Refining an antibody Fv against an Acidobacteriota DUF1844 protein

The starting design is an antibody Fv that sits across a largely helical face of its target, a DUF1844 domain-containing protein from Acidobacteriota. Structures and binding effects alike come from computation, and none has been measured.

Target: MFDRQQAESAGPTPASTATSESPSNSASRAGSAEAPTFIGFVAGLVHSAATYLGLAPNPASGKTEVDLKAAQQMIEILSMLERKTKGNLTPEEERFLQNSLTDLRLTYVRVATSQR

Starting Fv: VH: EVQLQESGPSLVKPSQTLSLTCSVTGDSVTSGLWSWIRKFPGNKLEYMGYIFPVDIINYHPSLKSRISITRDTSKNQHYLQLSSVTTEDTATYYCANLLKDYWGEGTLVTVSA VL: DIVLTQSPATLSVTPGDSVSLSCRASQSVRRDLHWYQQKSHESPRLLIKYASTLQSGIPSRFSGSGSGTDFTLSINSVETEDFGMYFCQQFTGGTITFGGGTKLEIK

Here is the predicted structure of the unmutated complex.
């Protein structure tokens, strides 16, 4: 008579387990202002590229480091996004992506040239 | 034609906050490496800080406790705030984009009682 | 922080002289070293980028050399319009530093 063992706790309670996404994330992301946006996604990629270019500390190491191959890969991903989204962006989204690519490419050339 | 123009007070009292505006025409402040540099009496230049896209900000270590650089994309402007000023903050202040070699004309700010 | 030390602090010359201005970095900046000119009442103007690349529109009498920690700006046959302040600047590791400047003045 230990019904408790059979509680089929197999079924997660949706409201209660929503917090499982929370370890660092769910409460702050549940904010309605945090809905995914194209600009927010691209901003994350731009930040990663800038980090590889030495403009921000690497979050894993805490150090400011240059990794030109990783920076180039991030810039190539952003360039692919520009091609794939052509004609399907708002004017604000298009300007943000184009301007970010210009800035990253200029910075890439500066860092690459300075390393020679 | 890209043009940068500094504006703000020419006289600030000690302990107050210096607030300057850089107005940009011909380019967008949403992108770019937007910097503030100052020139002291005696012709010494000091880099103060920059803002880069996605809120990447760098400040000169000696200023980081009292400097703020921000931007307003709707006005196409970026801003310098320097708190707790002293007479040693008397300088000509420039906004610049150092990646593209754009400079403003500079504005003299005097800190005096 | 990377310190840029410029020498001499003042250089007095006659137009037609050739001169060299020194910039020394406290640690290697590789080639991320740039030279600016600033005349009275003007904004700084980029002369040389990446140690040795002449900026578009700058007269060929200006040249730059060096890498690592020791850099030189050379002016071959100084003209009267060249008098003013000269600054070196580095952008390594996400921070920017200017040197203390060299004043080029007429003898």
């Amino acid at each position: 008579m230990f019904d408790r063992q059979q509680a089929e706790s197999a079924g997660p309670t949706p409201a209660s387990t929503a917090t499982s996404e929370s370890p660092s994330n769910s409460a702050s992301r549940a904010g309605s202002a945090e809905a995914p946006t194209f600009i927010g996604f691209v901003a994350g990629l731009v930040h990663s590229a800038a980090t590889y270019l030495g403009l921000a500390p690497n979050p894993a190491s805490g150090k400011t480091e240059v990794d030109l191959k990783a920076a180039q890969q991030m810039i190539e991903i952003l360039s692919m996004l520009e091609r794939k989204t052509k004609g399907n962006l708002t004017p604000e989204e298009e300007r943000f992506l184009q301007n970010s690519l210009t800035d990253l490419r200029l910075t890439y050339v500066r860092v690459a040239t300075s390393q020679r | 034609e890209v043009q940068l123009q500094e504006s703000g007070p020419s006289l600030v009292k000690p302990s107050q906050t210096l607030s300057l505006t850089c107005s940009v025409t011909g380019d967008s402040v949403t992108s770019g490496l937007w910097s503030w540099i100052r020139k002291f009496p005696g012709n010494k230049l000091e880099y103060m800080g920059y803002i880069f896209p996605v809120d990447i900000i760098n400040y000169h270590p000696s200023l980081k406790s009292r400097i703020s650089i921000t931007r307003d994309t709707s006005k196409n402007q970026h801003y310098l705030q320097l708190s707790s000023v002293t007479t040693e903050d008397t300088a000509t202040y420039y906004c610049a984009n150092l990646l593209k070699d754009y400079w403003g004309e500079g504005t003299l700010v005097t800190v005096s009682a | 922080d990377i310190v840029l030390t410029q020498s001499p602090a003042t250089l007095s010359v006659t137009p037609g002289d050739s001169v060299s201005l020194s910039c020394r970095a406290s640690q290697s900046v590789r080639r991320d070293l740039h030279w600016y000119q600033q005349k009275s009442h003007e904004s700084p103007r980029l002369l040389i980028k990446y140690a040795s690349t002449l900026q578009s529109g700058i007269p060929s009498r200006f040249s730059g050399s060096g890498s690592g920690t020791d850099f030189t700006l050379s002016i071959n046959s100084v003209e009267t319009e060249d008098f003013g302040m000269y600054f070196c600047q580095q952008f390594t590791g996400g921070t920017i530093t200017f040197g203390g400047g060299t004043k080029l003045e007429i003898k």

Binder residues carry H: or L: for the heavy or light chain, numbered sequentially along each, and residues without a prefix belong to the target. In CDR-H2, H:Phe52, H:Val54 and H:Ile56 cover a mostly nonpolar patch that includes Val46, Ala50, Leu55 and Leu104. The backbone of H:Gly32 hydrogen-bonds to Asp103, while the light chain gathers around Arg110 and the target's C-terminal end. Each variant is compared with the reference, meaning the best design so far.

The first variant combines H:S31R with L:G94R, and predicted binding is reduced. In CDR-H1, H:Arg31 keeps serine's contact with Asn99 and adds a hydrogen bond. In CDR-L3, where glycine only grazed Gly54, L:Arg94 lies against Leu55, Ala56, Pro57 and Thr64. H:Lys100 loses Leu106, but the added contacts give little warning of the decline, and neither change can be singled out.

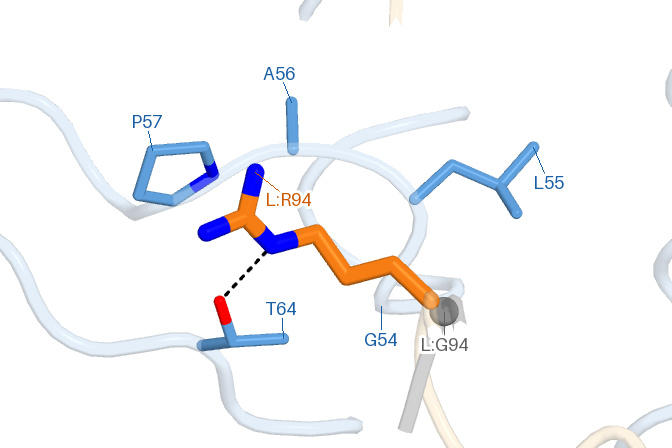
L:G94R near Gly54, Leu55, Ala56, Pro57 and Thr64, with the old side chain gray, the new one orange and target residues blue. Dashes in these pictures mark polar contacts in a single prediction; the text follows the consensus of the predictions, so the two can differ.

With H:G32Q, predicted affinity falls sharply. The model cannot place this variant reliably, so there are no new contacts to read. Glycine bonded to Asp103 through its backbone, and a side chain here may crowd the helix or disfavor the loop shape that this bond needs.

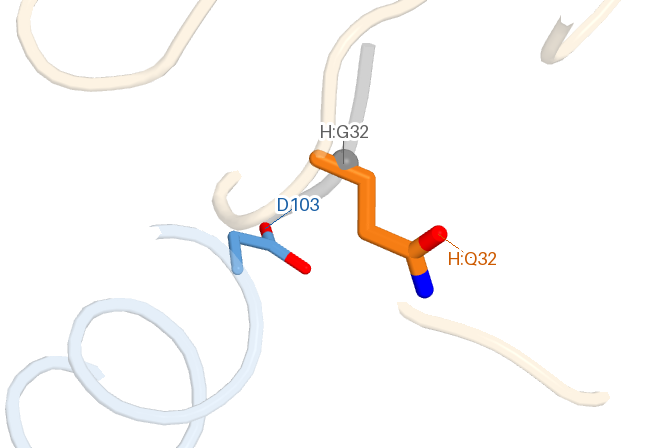
H:G32Q with the target's Asp103.

L:R30G, in CDR-L1, is predicted to boost binding greatly. The arginine touched and hydrogen-bonded to Gln115, whereas glycine merely brushes Thr113 and Ser114. The gains appear elsewhere: L:Arg31 makes a backbone-to-backbone bond with Thr113, the H:Leu98 backbone bonds to Arg110, and H:Leu99 meets Leu106. In exchange, L:Asp32 loses its salt bridge to Arg110, and L:Phe91 loses Leu55 and its backbone bond to Arg110. Removing the long side chain probably lets the Fv settle differently on the helix. This becomes the reference.

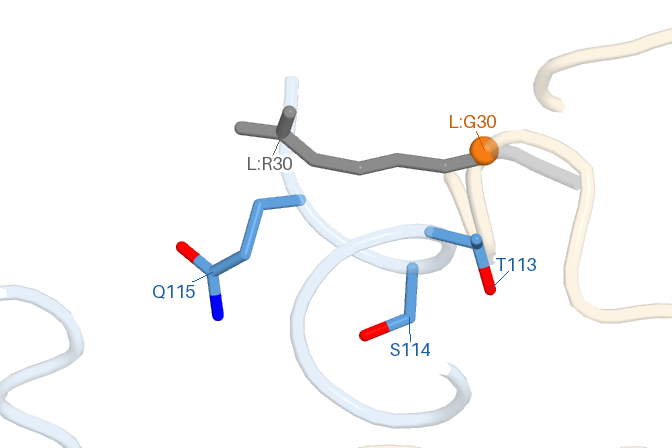
L:R30G beside Thr113, Ser114 and Gln115.

In CDR-H3, H:L99S is predicted to bind much more weakly. Leucine rested on Leu106, and serine finds no lasting contact. Arg110 also loses its hydrogen bonds to H:Leu98 and L:His34, though it regains one to L:Phe91. A small polar residue seems a poor substitute in this leucine-to-leucine contact, so H:Leu99 stays.

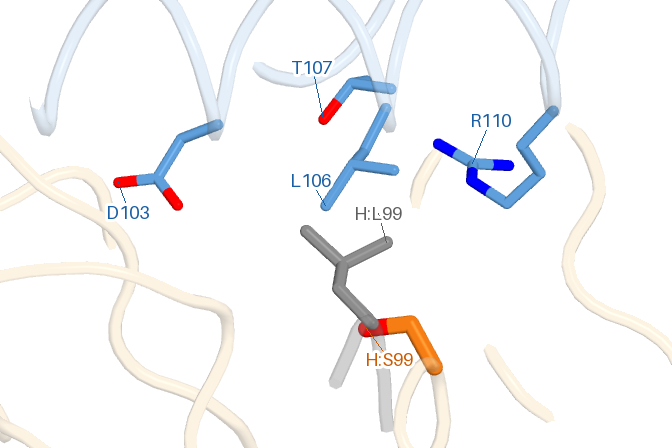
H:L99S with Asp103, Leu106, Thr107 and Arg110.

Pairing H:S31A with H:F52H leaves predicted binding greatly reduced. Alanine still touches Asn99, as serine did. Histidine hydrogen-bonds to Asp103 but gives up phenylalanine's packing against Ala50, Leu55, Asp103 and Leu104, and H:Pro53 slips off Asp103 too. Trading broad nonpolar contact for one polar bond is the likelier cause, although the two changes are not separated.

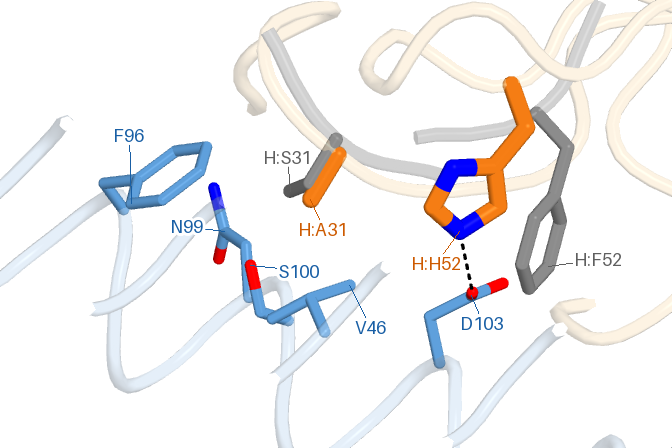
H:F52H and H:S31A near Val46, Phe96, Asn99, Ser100 and Asp103.

For H:L33M together with L:D32E, predicted affinity rises. H:Met33 just reaches Thr107, where leucine had no consistent partner. L:Glu32 keeps the aspartate's contacts with Arg110 and Ser114, adds Thr113 and restores the salt bridge to Arg110. Its extra methylene plausibly gives the carboxylate the reach it needs in this pose, though the methionine may contribute. Both changes enter the reference.

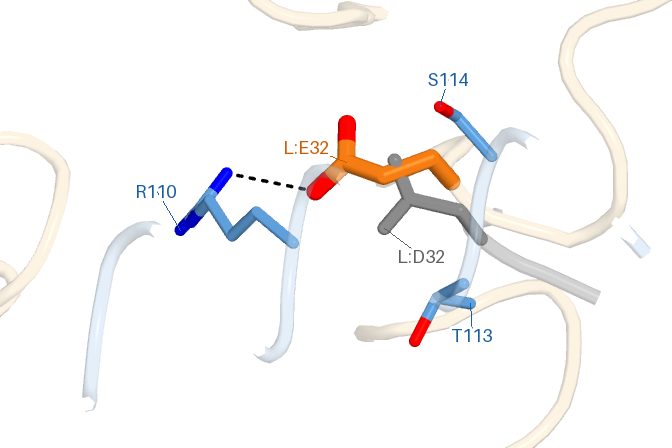
L:D32E with Arg110, Thr113 and Ser114.

H:L99S, made on this updated reference, is predicted to diminish binding severely. Here the leucine was touching both Leu106 and Arg110, and serine holds neither. H:Leu98 loses its bond to Arg110, H:Lys100 leaves Leu106 and L:Glu32 leaves Thr113. New backbone bonds from CDR-L3 to Arg110 and Gly54 do not compensate. The same result in two backgrounds suggests that this leucine supports its neighbors as well.

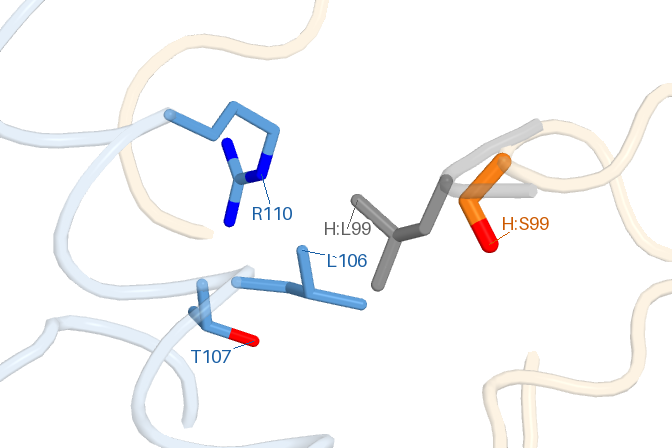
H:L99S alongside Leu106, Thr107 and Arg110.

On its own, H:S31R gives a design predicted to bind more weakly. Arginine touches Asn99 just as serine did, and H:Tyr50 picks up Leu55, but both H:Leu99 and H:Lys100 come away from Leu106. The bulky, charged side chain may shift the heavy chain on the helix. This change could therefore account for the first variant's decline as well.

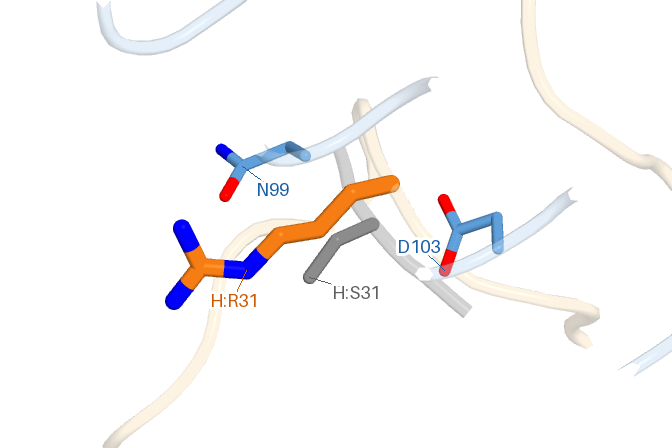
H:S31R with Asn99 and Asp103.

The next variant carries H:S31L, L:V29N and L:Y50D, and its predicted affinity falls steeply. H:Leu31 adds Phe96 to the Asn99 contact, and L:Asn29 skims Thr113 and Ser114 much as valine did. In CDR-L2, tyrosine lay across Val109, Arg110 and Thr113, while aspartate hardly reaches Thr113, and L:His34 loses its bond to Arg110. That is the most visible loss, but three simultaneous changes leave the cause open.

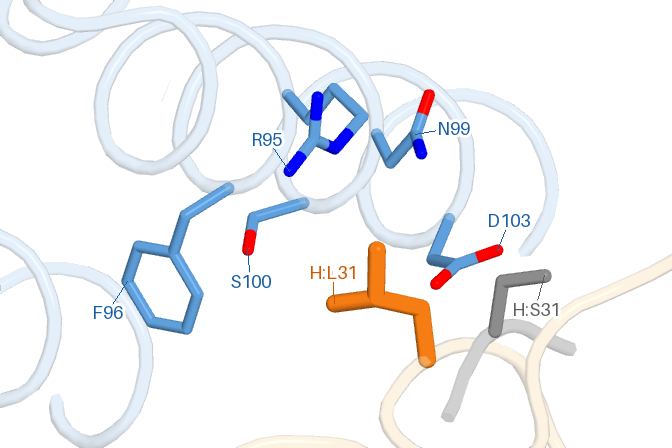
H:S31L near Arg95, Phe96, Asn99, Ser100 and Asp103.

With H:S31A and H:P53A, predicted binding is essentially unchanged. H:Ala31 touches Phe96 as well as Asn99, while H:Ala53 gives up proline's contact with Asp103 and only grazes Val46. H:Lys100 trades Leu106 for a salt bridge to Asp103. The pair is not kept, but the tolerance of H:Ala31 here points further toward H:F52H as the costly change in the earlier pairing.

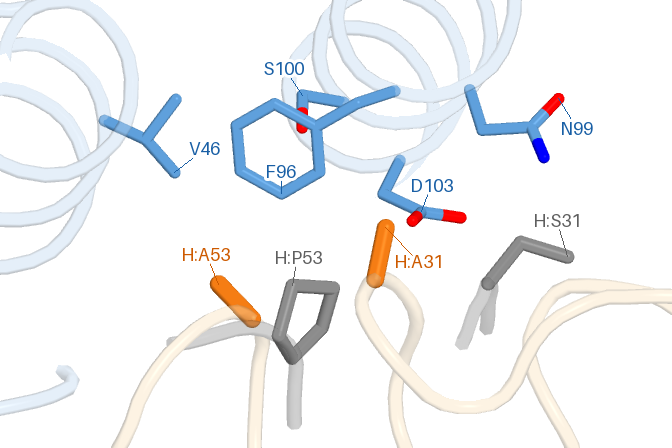
H:S31A and H:P53A with Val46, Phe96, Asn99, Ser100 and Asp103.

Combining L:Y50D with L:T92S leaves predicted affinity about level. The tyrosine's packing on Val109, Arg110 and Thr113 again shrinks to a faint touch on Thr113, and the L:His34 bond to Arg110 again goes. L:Ser92 only brushes Val111 and Ser114, where threonine sat against Ser114. These losses cost surprisingly little, so the earlier triple change probably suffered from H:S31L, L:V29N or the combination. The reference stands.

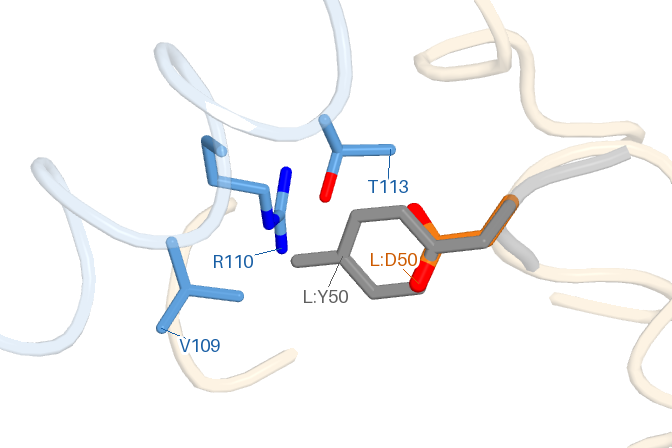
L:Y50D beside Val109, Arg110 and Thr113.

A variant with H:Y50W, H:P53L and L:R31Q is predicted to bind more tightly. Tryptophan rests on Leu55, which tyrosine scarcely reached. H:Leu53 extends proline's contact with Asp103 to Val46, Ser100 and Leu104. L:Gln31 keeps the backbone bond to Thr113 while removing a positive charge near the target's arginines. A few contacts go, including H:Phe52 with Ala50. Fuller packing and less repulsion are both plausible explanations, and all three changes are carried forward.

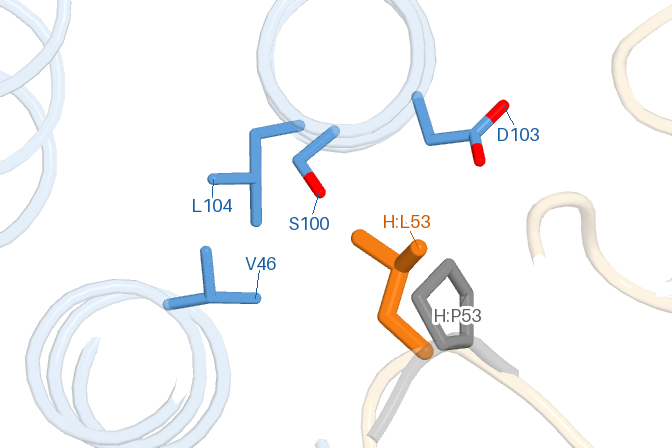
H:P53L among Val46, Ser100, Asp103 and Leu104.

H:L53N, H:K100Y and L:S28D together make no real difference to predicted binding. H:Asn53 keeps Val46, drops Leu104 and hydrogen-bonds to Ser100 and Asp103. H:Tyr100 retains lysine's contact with Leu106, adds Thr102 and bonds to Asp103. L:Asp28 forms a salt bridge with Arg116, which serine only grazed. The new polar bonds may do no more than repay the cost of shedding water, and none of these changes is adopted.

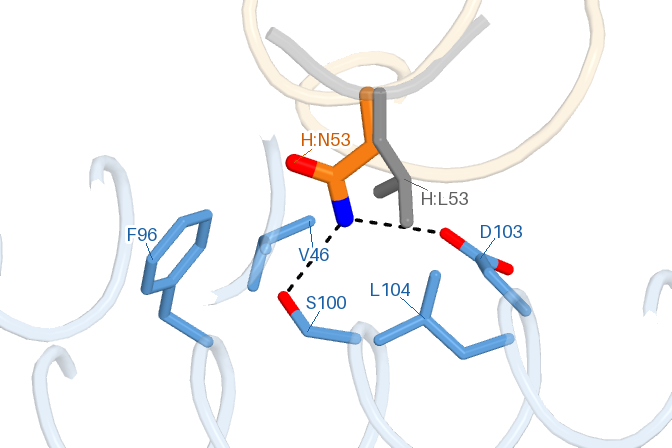
H:L53N with Val46, Phe96, Ser100, Asp103 and Leu104.

Predicted binding is reduced by L:F91M in CDR-L3. Phenylalanine spanned Leu55 and Arg110, and methionine keeps only Arg110. L:Thr92 regains Ser114, while H:Lys100 loses Leu106. A flat, rigid ring appears to bridge these two parts of the target better than a flexible chain does, so L:Phe91 remains.

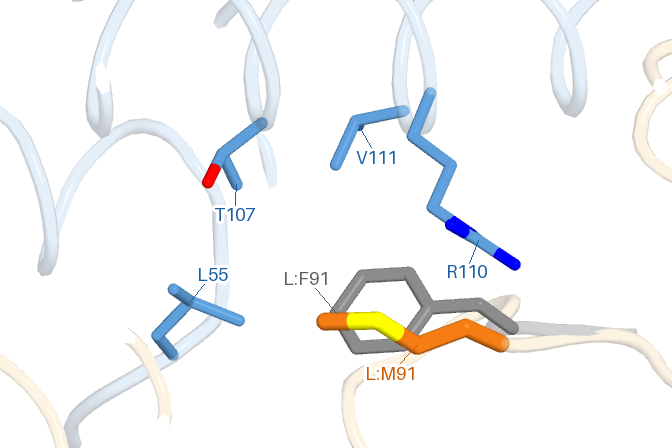
L:F91M with Leu55, Thr107, Arg110 and Val111.

When H:W50Y is paired with H:L53G, predicted affinity holds roughly steady. Tyrosine has only a light touch on Leu55, and glycine loses all of leucine's contacts. The neighbors rearrange: H:Phe52 recovers Ala50, H:Val54 moves from Val46 and His47 to Phe96, and H:Ser31 moves from Asn99 to Phe96. Neither large side chain seems essential, which hints that L:R31Q mattered in the earlier gain, though it is never tested alone. The reference is retained.

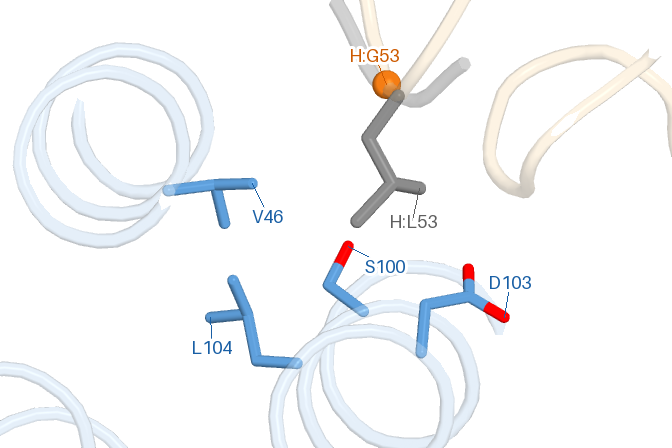
H:L53G near Val46, Ser100, Asp103 and Leu104.

The combination of H:L98M, H:L99F and L:E32L is predicted to bind far more weakly. No trustworthy pose emerges, so the new contacts are unknown. All three original residues engaged Arg110, through a backbone bond, packing and a salt bridge respectively. Removing the acid while reshaping CDR-H3 may dismantle that site, but the blame cannot be divided.

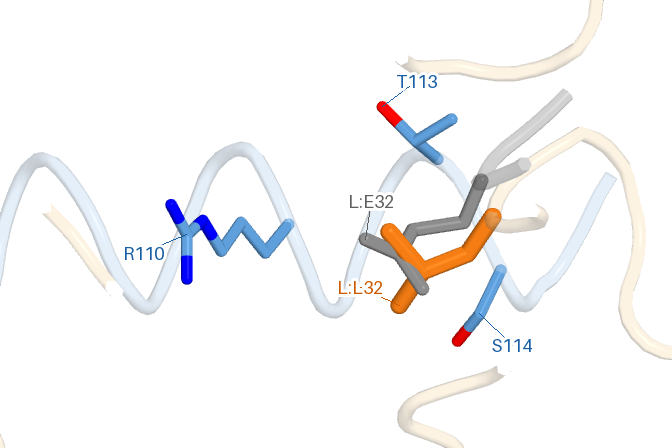
L:E32L with Arg110, Thr113 and Ser114.

The best design overall carries H:L33M, H:Y50W, H:P53L, L:R30G, L:R31Q and L:D32E. Its interface is modelled with confidence, and its predicted binding is greatly improved over the start.

Final Fv: VH: EVQLQESGPSLVKPSQTLSLTCSVTGDSVTSGMWSWIRKFPGNKLEYMGWIFLVDIINYHPSLKSRISITRDTSKNQHYLQLSSVTTEDTATYYCANLLKDYWGEGTLVTVSA VL: DIVLTQSPATLSVTPGDSVSLSCRASQSVGQELHWYQQKSHESPRLLIKYASTLQSGIPSRFSGSGSGTDFTLSINSVETEDFGMYFCQQFTGGTITFGGGTKLEIK

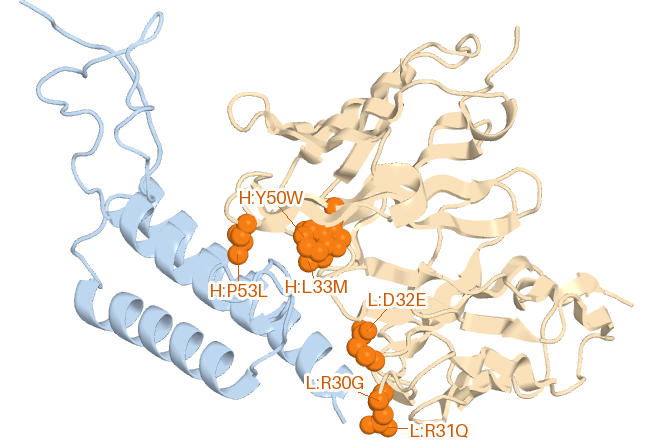
The whole final complex, with the target pale blue, the binder pale orange and side chains that differ from the start as orange spheres.

The predictions favor a binder that surrounds Arg110 while covering the nonpolar surface around Leu55 and Leu106. That means leucine at H:99 against Leu106 and Arg110, phenylalanine at L:91 between Leu55 and Arg110, and probably glutamate at L:32 for the salt bridge and phenylalanine at H:52 on Leu55. Glycine is preferred at H:32, whose backbone bonds to Asp103, and at L:30, where the loop meets the backbone of Thr113 and Ser114. Serine or alanine suits H:31.

H:50, H:53, H:100 and L:50 look more forgiving, although their changes all come in combinations. The predictions argue against arginine at L:30 or H:31, glutamine at H:32, serine at H:99, methionine at L:91 and probably histidine at H:52. They also give little reason to add hydrogen bonds or salt bridges at the edges, since variants that gain them often do no better.